# Side-chain edits to a minibinder against an AsnC family regulator

The target is an AsnC family transcriptional regulator from Flavobacteriaceae.

Target sequence: MENLDNTDLQILKQLQQDSNISIKDLAAKLFLTATPVYERIKRLEREGYIMKYVALLDKKKLNRGMTVFCNVRLKEHAKNVGANFVKDIVALPEIIECYNIAGDYDFMLKILVADMASYQDFVMNKLSTIENIGNTQSVFVMGEIKHSTELSF

Starting binder sequence: SFHVFRFNINGSLTEAEIRLFFLLHGQAYDLFLRYLKFREENPDGSGSPELEALKAEARRLLAVFEREAGDHPNMRDVIEFLRHVISQ

Backbone model:
Amino acid sequence: MENLDNTDLQILKQLQQDSNISIKDLAAKLFLTATPVYERIKRLEREGYIMKYVALLDKKKLNRGMTVFCNVRLKEHAKNVGANFVKDIVALPEIIECYNIAGDYDFMLKILVADMASYQDFVMNKLSTIENIGNTQSVFVMGEIKHSTELSF
Amino acid sequence: SFHVFRFNINGSLTEAEIRLFFLLHGQAYDLFLRYLKFREENPDGSGSPELEALKAEARRLLAVFEREAGDHPNMRDVIEFLRHVISQ
Repeated sequence: MENLDNTDLQILKQLQQDSNISIKDLAAKLFLTATPVYERIKRLEREGYIMKYVALLDKKKLNRGMTVFCNVRLKEHAKNVGANFVKDIVALPEIIECYNIAGDYDFMLKILVADMASYQDFVMNKLSTIENIGNTQSVFVMGEIKHSTELSF
Repeated sequence: SFHVFRFNINGSLTEAEIRLFFLLHGQAYDLFLRYLKFREENPDGSGSPELEALKAEARRLLAVFEREAGDHPNMRDVIEFLRHVISQ
């Protein structure tokens, strides 16, 4: 972690826990005044250590309680086939993560939908429109044991 | 207990078969959610009317699944889950 001092790391640690904290309260925790803390936060943002701020939402309350990992094997591994697939995948809002992976499948998708009927509709009416999909394997999430965005320092 | 539901789609499946597998997996998943809730409320639960109702539904689904889909590999995991519930 080049160019980060201990104060920077403490700011990052706190913001990972609760980014809604006021600059005043954060500064008090760090034994600093507000101005140097604000300036450090702006530098951390400018230098890309803090990418963005987002709310974490309750998926079940928002009717997105079913998580499915869908592994995809393409029919062909020719040039640009993967790029066309990625372009089409990025356009589908039900897909919240997409990874190019090694092994028997080429991509792993993380999909959020309301229920099995919604997943069926997504697979049969949206995913099916993407060219060059050969095989898929849907792996249904039976329980979320741990889900964290936190980096340890 | 550890349960994984996997569902493969390839070029050999007809649309009718895909719809059937979604239907059957949906029924199994609904039972799983009821079973999970039961186990959260009754971690060591045994000998209860609620457990017997879950087992009865699992037996019913197992008979339907074996009749409708036989030994198709897409049904392996859901059948294993149903047998687990029955054995409780």

All structures and effects on binding described here come from computation, and none has been measured in an experiment.

## 1. F22N

Phe22, on the binder's first helix, rests against Tyr119, Gln120, Val123 and Met124 of a target helix. The edit swaps its ring for a small, polar amide. With F22N, the binder is predicted to end up binding far worse.

The variant cannot be placed reliably on the target, so its contacts are unknown. Asparagine is probably too small and too polar to cover this largely hydrophobic patch. The starting sequence remains the working design.

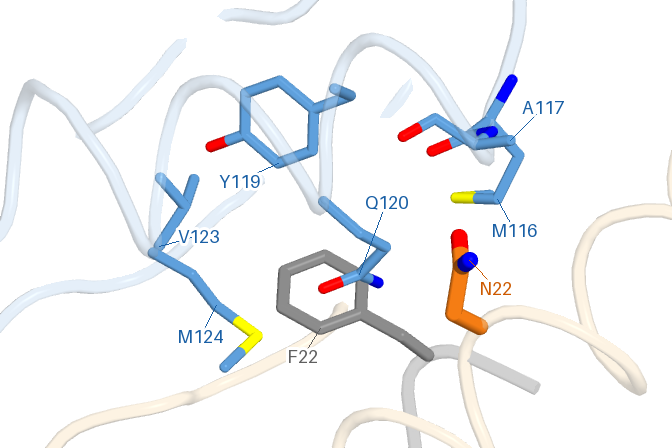
F22N, with the old side chain in gray, the new one in orange and target residues, including Tyr119, Gln120, Val123 and Met124, in blue. Only one of the repeated predictions is pictured each time, with dashes for its possible hydrogen bonds; some don't hold up in repeat predictions, and the text doesn't count them.

## 2. R6Q

Arg6, on the binder's first strand, lies against the target's Gln137 and Val139. Glutamine shortens the side chain and removes its charge. R6Q retains about the same predicted affinity as the working design.

Gln6 still touches Val139 and forms a hydrogen bond to Gln137, while binder Asn8 gains one to target Tyr105. Such bonds may add little because they replace bonds to water. The edit is not kept.

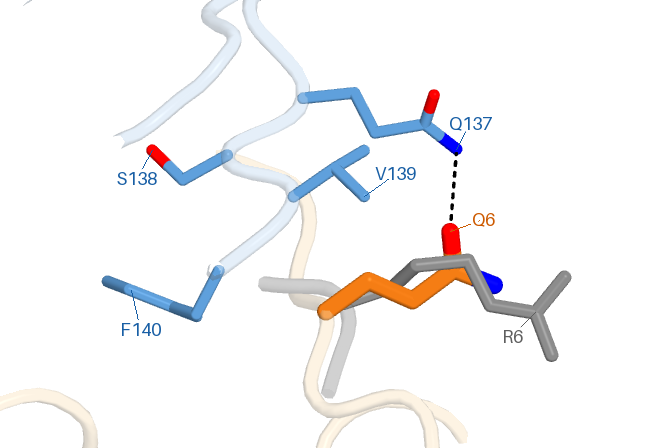
R6Q beside target residues Gln137, Ser138, Val139 and Phe140.

## 3. F7L

Binder Phe7 joins target Ser138 through a backbone hydrogen bond between strands, and its ring meets target Phe140. Leucine is also hydrophobic, but smaller and branched. For the F7L variant, the computed strength of binding grows.

Leu7 keeps the same partners, and binder Phe22 loses its contact with target Met124, so the contacts do not explain the gain. Leucine may simply fit more comfortably beside Phe140. F7L enters the working design.

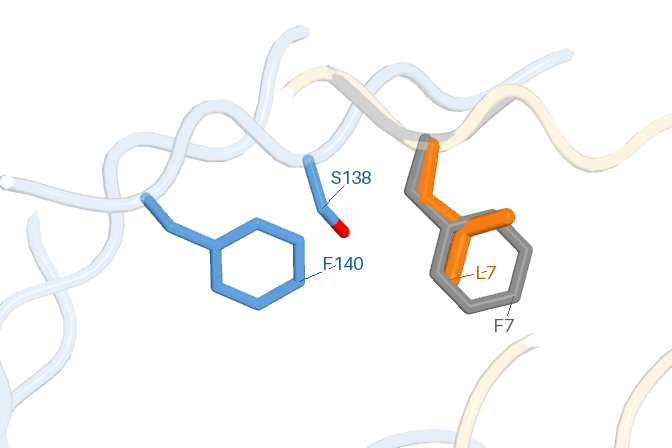
F7L with target residues Ser138 and Phe140.

## 4. F5Y

On the same binder strand, Phe5 forms a backbone hydrogen bond with target Phe140 and nestles against that residue and Met142. Tyrosine adds a hydroxyl to the ring. For F5Y, the model expects binding to fall.

Tyr5 makes the same contacts, which leaves the cause uncertain. One possibility is that the hydroxyl gives up water in these nonpolar surroundings without finding a new partner. Phe5 stays.

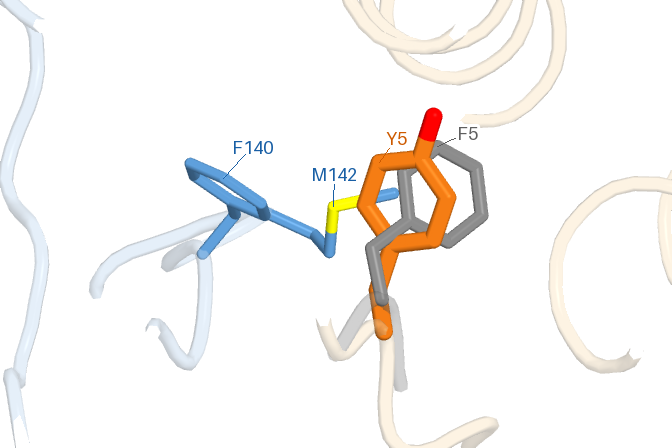
F5Y with target residues Phe140 and Met142.

## 5. V4L+Y29V

Binder Val4, in the loop before the strand, only grazes target Val139. Tyr29, on the binder's first helix, touches the target's Met66 and Met142 and hydrogen-bonds to the backbone of Val141. V4L+Y29V likely makes a looser binder than the working design, according to the prediction.

Leu4 has no lasting contact with the target, and Val29 reaches only Met142. Losing tyrosine's length and hydrogen bond is a plausible cause, although neither edit is tested alone. Both are set aside.

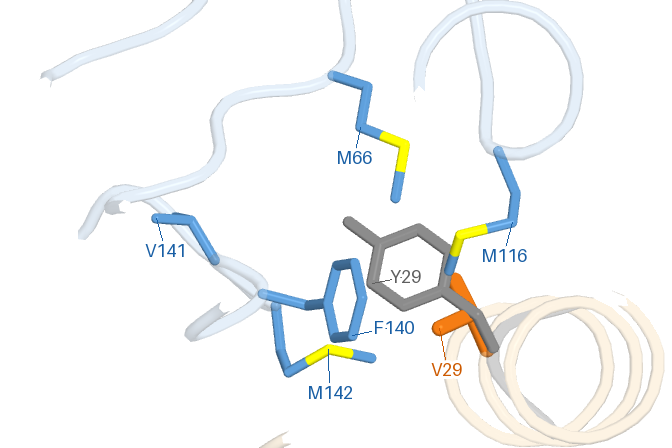
Y29V among target residues Met66, Met116, Phe140, Val141 and Met142.

## 6. H25I

His25, on the binder's first helix, makes only glancing contact with the target's Met116 and Phe140. The edit replaces its polar ring with a branched hydrocarbon. With H25I in place, predicted binding rises.

Ile25 settles against Phe140, which binder Phe5 and Leu7 also touch. It probably extends the hydrophobic cluster around that ring, shielding more of it from water. H25I joins F7L in the working design.

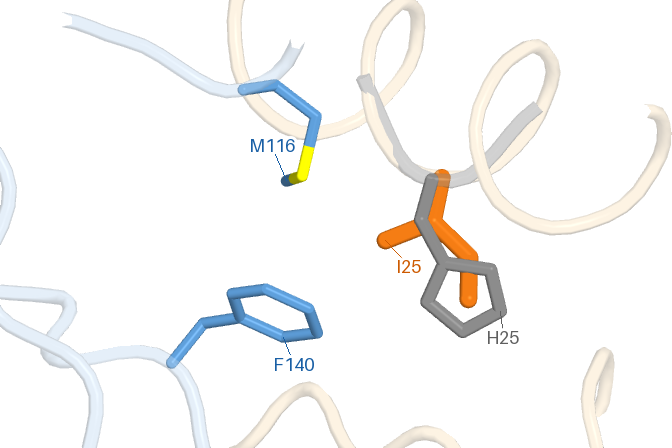
H25I with target residues Met116 and Phe140.

## 7. H3F+L61Q

His3, in the binder's opening loop, brushes target Met142, while Leu61, on its second helix, has no consistent contact with the target. As for H3F+L61Q, the modelled binder ends up binding about as well as before.

Phe3 likewise only brushes Met142, and Gln61 stays off the interface. Both positions seem too peripheral for these changes in polarity to matter, though opposing effects could cancel. The working design is unchanged.

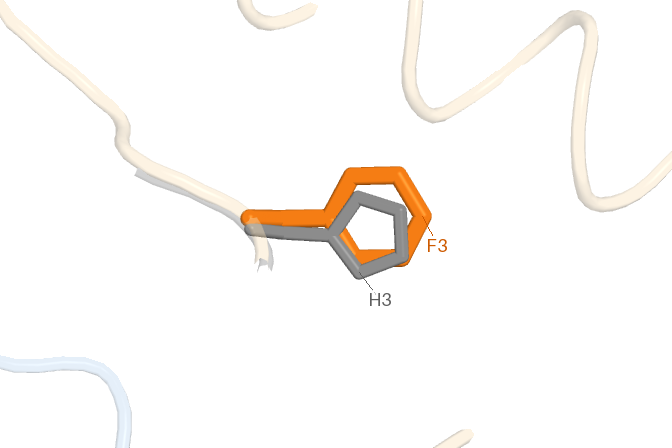
H3F, with no target residue near enough to be drawn.

## 8. L7K

Binder Leu7 holds the backbone hydrogen bond to target Ser138 and leans on target Phe140. Lysine puts a longer, positively charged side chain here. Under L7K, predicted affinity is greatly diminished versus the working design.

No trustworthy arrangement of the complex emerges. Leucine and phenylalanine both allow one, which suggests that the trouble is the cost of burying a charge in the hydrophobic cluster. Leu7 stays.

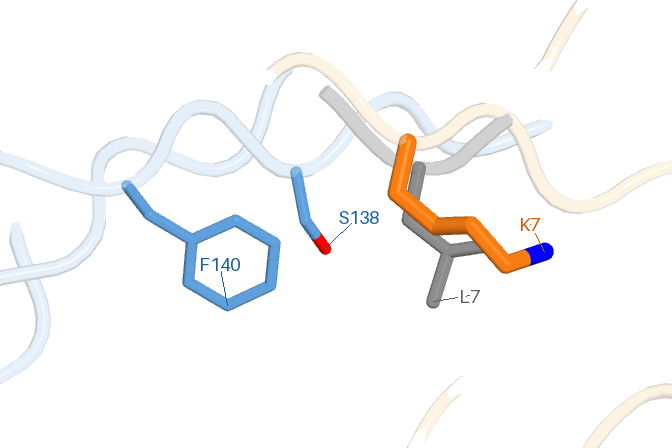
L7K with target residues Ser138 and Phe140.

## 9. R19V

Arg19, on the binder's first helix, lies against target Met124. Valine is much shorter and uncharged. For the R19V variant, the expected strength of binding persists.

Val19 also touches Met124. The methionine probably needs only some nonpolar surface, which either valine or the hydrocarbon stem of arginine can supply. The working design keeps Arg19.

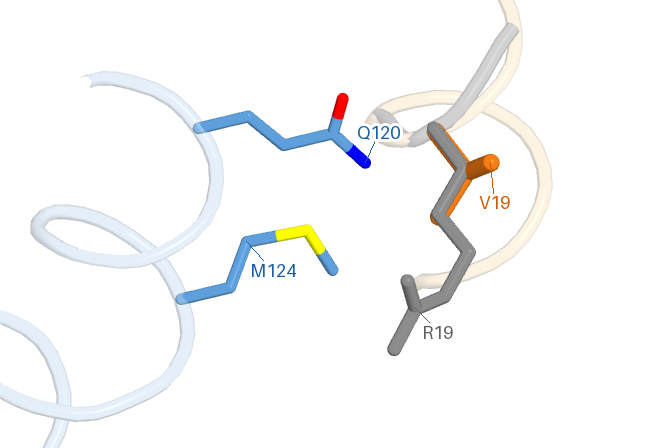
R19V with target residues Gln120 and Met124.

## 10. R6W+F32Y

In the working design, Arg6 only skims the target strand from Gln137 to Phe140, and Phe32, on the binder's first helix, sits against target Met142. The edits bring a large ring to the first position and a hydroxyl to the second. For R6W+F32Y, the model expects binding to fall.

Trp6 presses on Gln137 and Val139, Tyr32 keeps Met142, and binder Tyr29 gains contact with Phe140. Added contact evidently does not guarantee a better interface. The bulk or the hydroxyl may carry a cost, but this variant cannot separate them. Neither edit is kept.

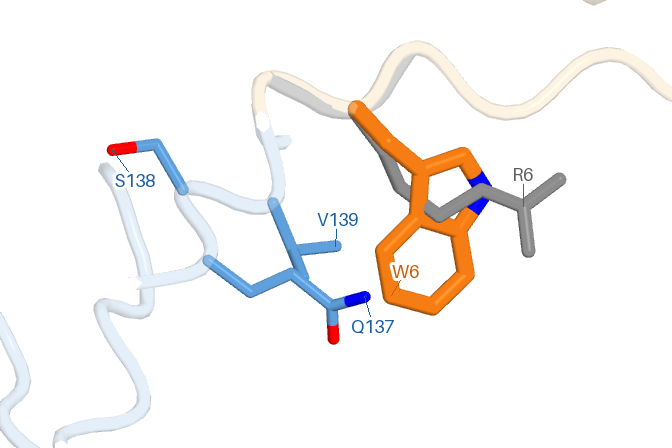
R6W with target residues Gln137, Ser138 and Val139.

## 11. F22G

Binder Phe22 now covers the target's Met116, Tyr119, Gln120 and Val123. Glycine removes the side chain altogether. F22G is predicted to make a much looser binder than the working design.

Gly22 has only faint contact with Met116 and Gln120, and binder Tyr29 loses its hold on Met116. Glycine can also destabilize a helix, but since asparagine fares badly here too, the simplest inference is that this patch needs a large hydrophobic side chain. Phe22 stays.

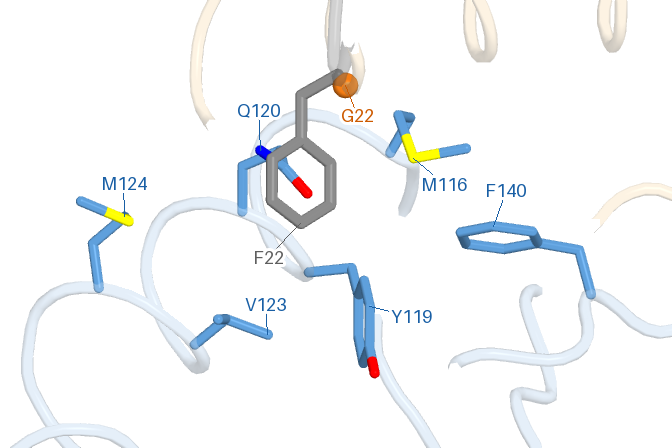
F22G with target residues including Met116, Tyr119, Gln120 and Val123.

## 12. G26L

Gly26, one turn further along the binder helix, lies just within reach of target Met116. Leucine adds a sizeable hydrophobic side chain. With G26L in place, computed binding falls.

Leu26 does make contact with Met116, a pairing that looks chemically suitable. Glycine may allow the helix a close approach that leucine obstructs, though the contacts alone do not show this. Gly26 stays.

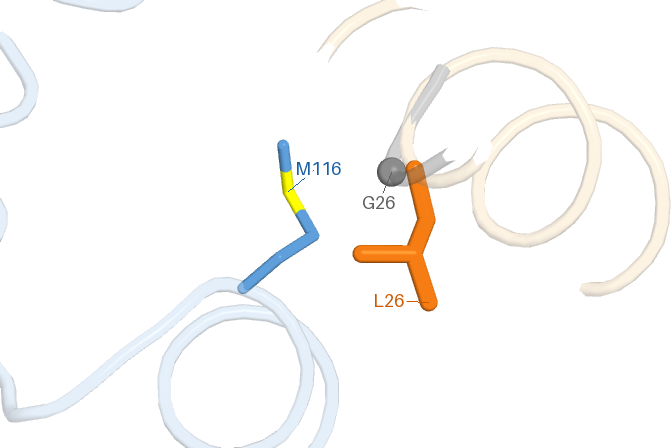
G26L beside target residue Met116.

## 13. I25Y

Binder Ile25 rests on target Phe140, and the edit exchanges it for a larger, aromatic residue. As for I25Y, the binder is expected to end up binding about as well as before.

Tyr25 also rests on Phe140, and binder Arg6 gains firmer contact with target Gln137. Isoleucine and tyrosine both engage the ring that histidine only grazes, so covering it seems to matter more than the exact shape. Ile25 stays.

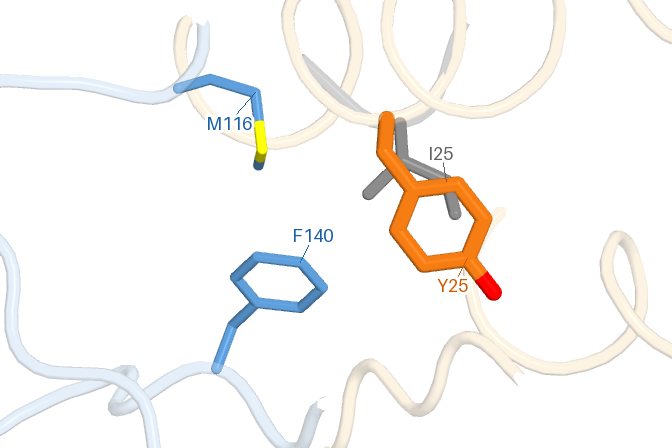
I25Y with target residues Met116 and Phe140.

## 14. F5Y+R6L

Both edits lie on the binder strand. Phe5 touches the target's Phe140 and Met142, while Arg6 lightly contacts target residues Gln137 to Phe140. Under F5Y+R6L, modelled affinity is sharply diminished versus the working design.

Tyr5 preserves the contacts and backbone hydrogen bond of Phe5, and Leu6 lies against Gln137 and Val139, so no lost contact accounts for the drop. F5Y probably contributes, given its result alone. Leu6 may deepen the loss, but it is not tested separately, and the working design has gained H25I since that comparison. Both edits are left out.

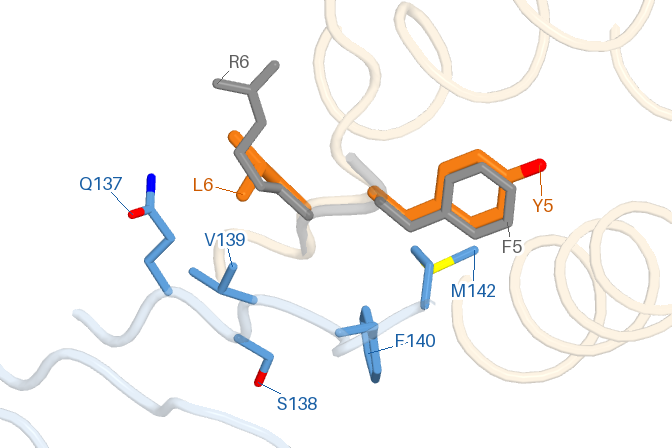
F5Y+R6L along target residues Gln137, Ser138, Val139, Phe140 and Met142.

## 15. H3F+F32A

Binder His3 brushes target Met142 from the loop, and binder Phe32 sits against it from the helix. The edits put a nonpolar ring at the first position and trim the second to a methyl group. For the H3F+F32A variant, the predicted strength of binding grows.

Phe3 and Ala32 hardly touch Met142, but other binder residues gain target contacts: Leu33 with Met142, Tyr29 with Phe140 and Arg6 with Gln137. Removing the ring at position 32 may let the helix seat differently. The neutral result for H3F+L61Q fits that reading without isolating either edit. Both enter the working design.

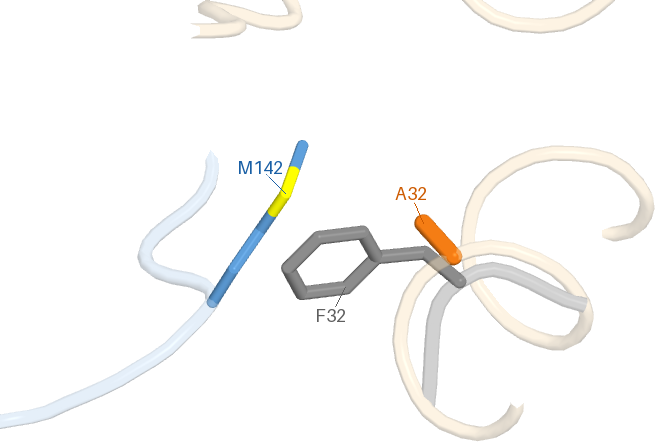
F32A beside target residue Met142.

## 16. N8S

Asn8, on the binder strand, lies against target Gln137 and hydrogen-bonds to it. Serine is also polar, but shorter. For N8S, the model expects binding to hold.

Ser8 loses the hydrogen bond and only skims the target's Thr136 and Gln137. As with R6Q, a side-chain hydrogen bond to Gln137 appears to be worth little. Asn8 stays.

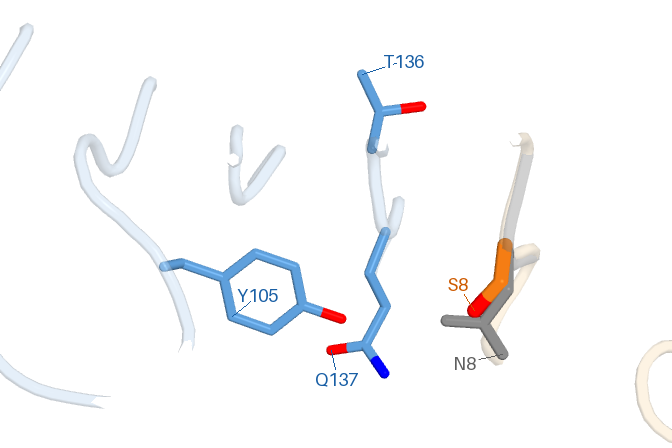
N8S with target residues Tyr105, Thr136 and Gln137.

## The best design and what the target wants

The best design in the series is H3F+F7L+H25I+F32A. It is predicted to bind far better than the starting binder, and its interface is modelled with confidence.

Final binder sequence: SFFVFRLNINGSLTEAEIRLFFLLIGQAYDLALRYLKFREENPDGSGSPELEALKAEARRLLAVFEREAGDHPNMRDVIEFLRHVISQ

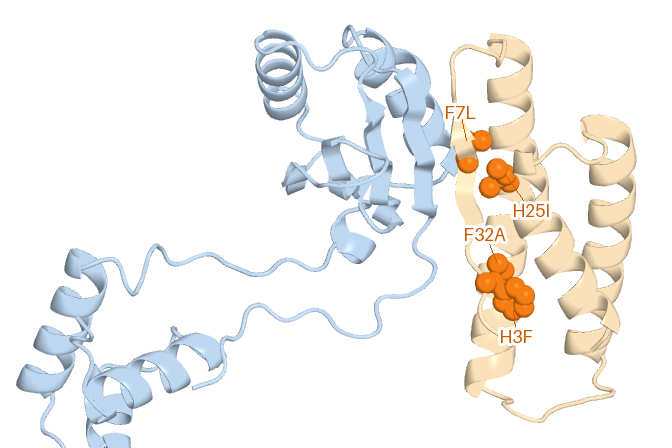
The whole final complex, with the target in pale blue, the binder in pale orange and the side chains that differ from the start as orange spheres.

The predictions favor a binder that pairs a strand with the target and covers the neighboring hydrophobic surface with a helix. Binder Phe5, Leu7 and Ile9 form backbone hydrogen bonds with target Phe140, Ser138 and Thr136, respectively. Around the Phe140 ring, the preferred binder residues are phenylalanine at position 5, leucine at 7, and isoleucine or tyrosine at 25.

On the binder helix, they favor a large hydrophobic residue at position 22, where phenylalanine spans the target's Met116, Tyr119, Gln120 and Val123, and glycine over leucine at 26. Paired edits give less direct support for Tyr29, with its hydrogen bond to the backbone of target Val141, and for Ala32 together with Phe3. In that arrangement, binder Leu33 and Leu36 meet target Met142.

Binder Glu15, Ile18 and Arg19 cover target Met124, and valine serves about equally at 19. Glutamine at binder position 6 and serine at 8 are also tolerated, whereas both variants with a bulky hydrophobic residue at 6 rank lower, each alongside another edit. The predictions argue against a hydroxyl on the ring at position 5 and, most strongly, against lysine at 7 or a small residue at 22.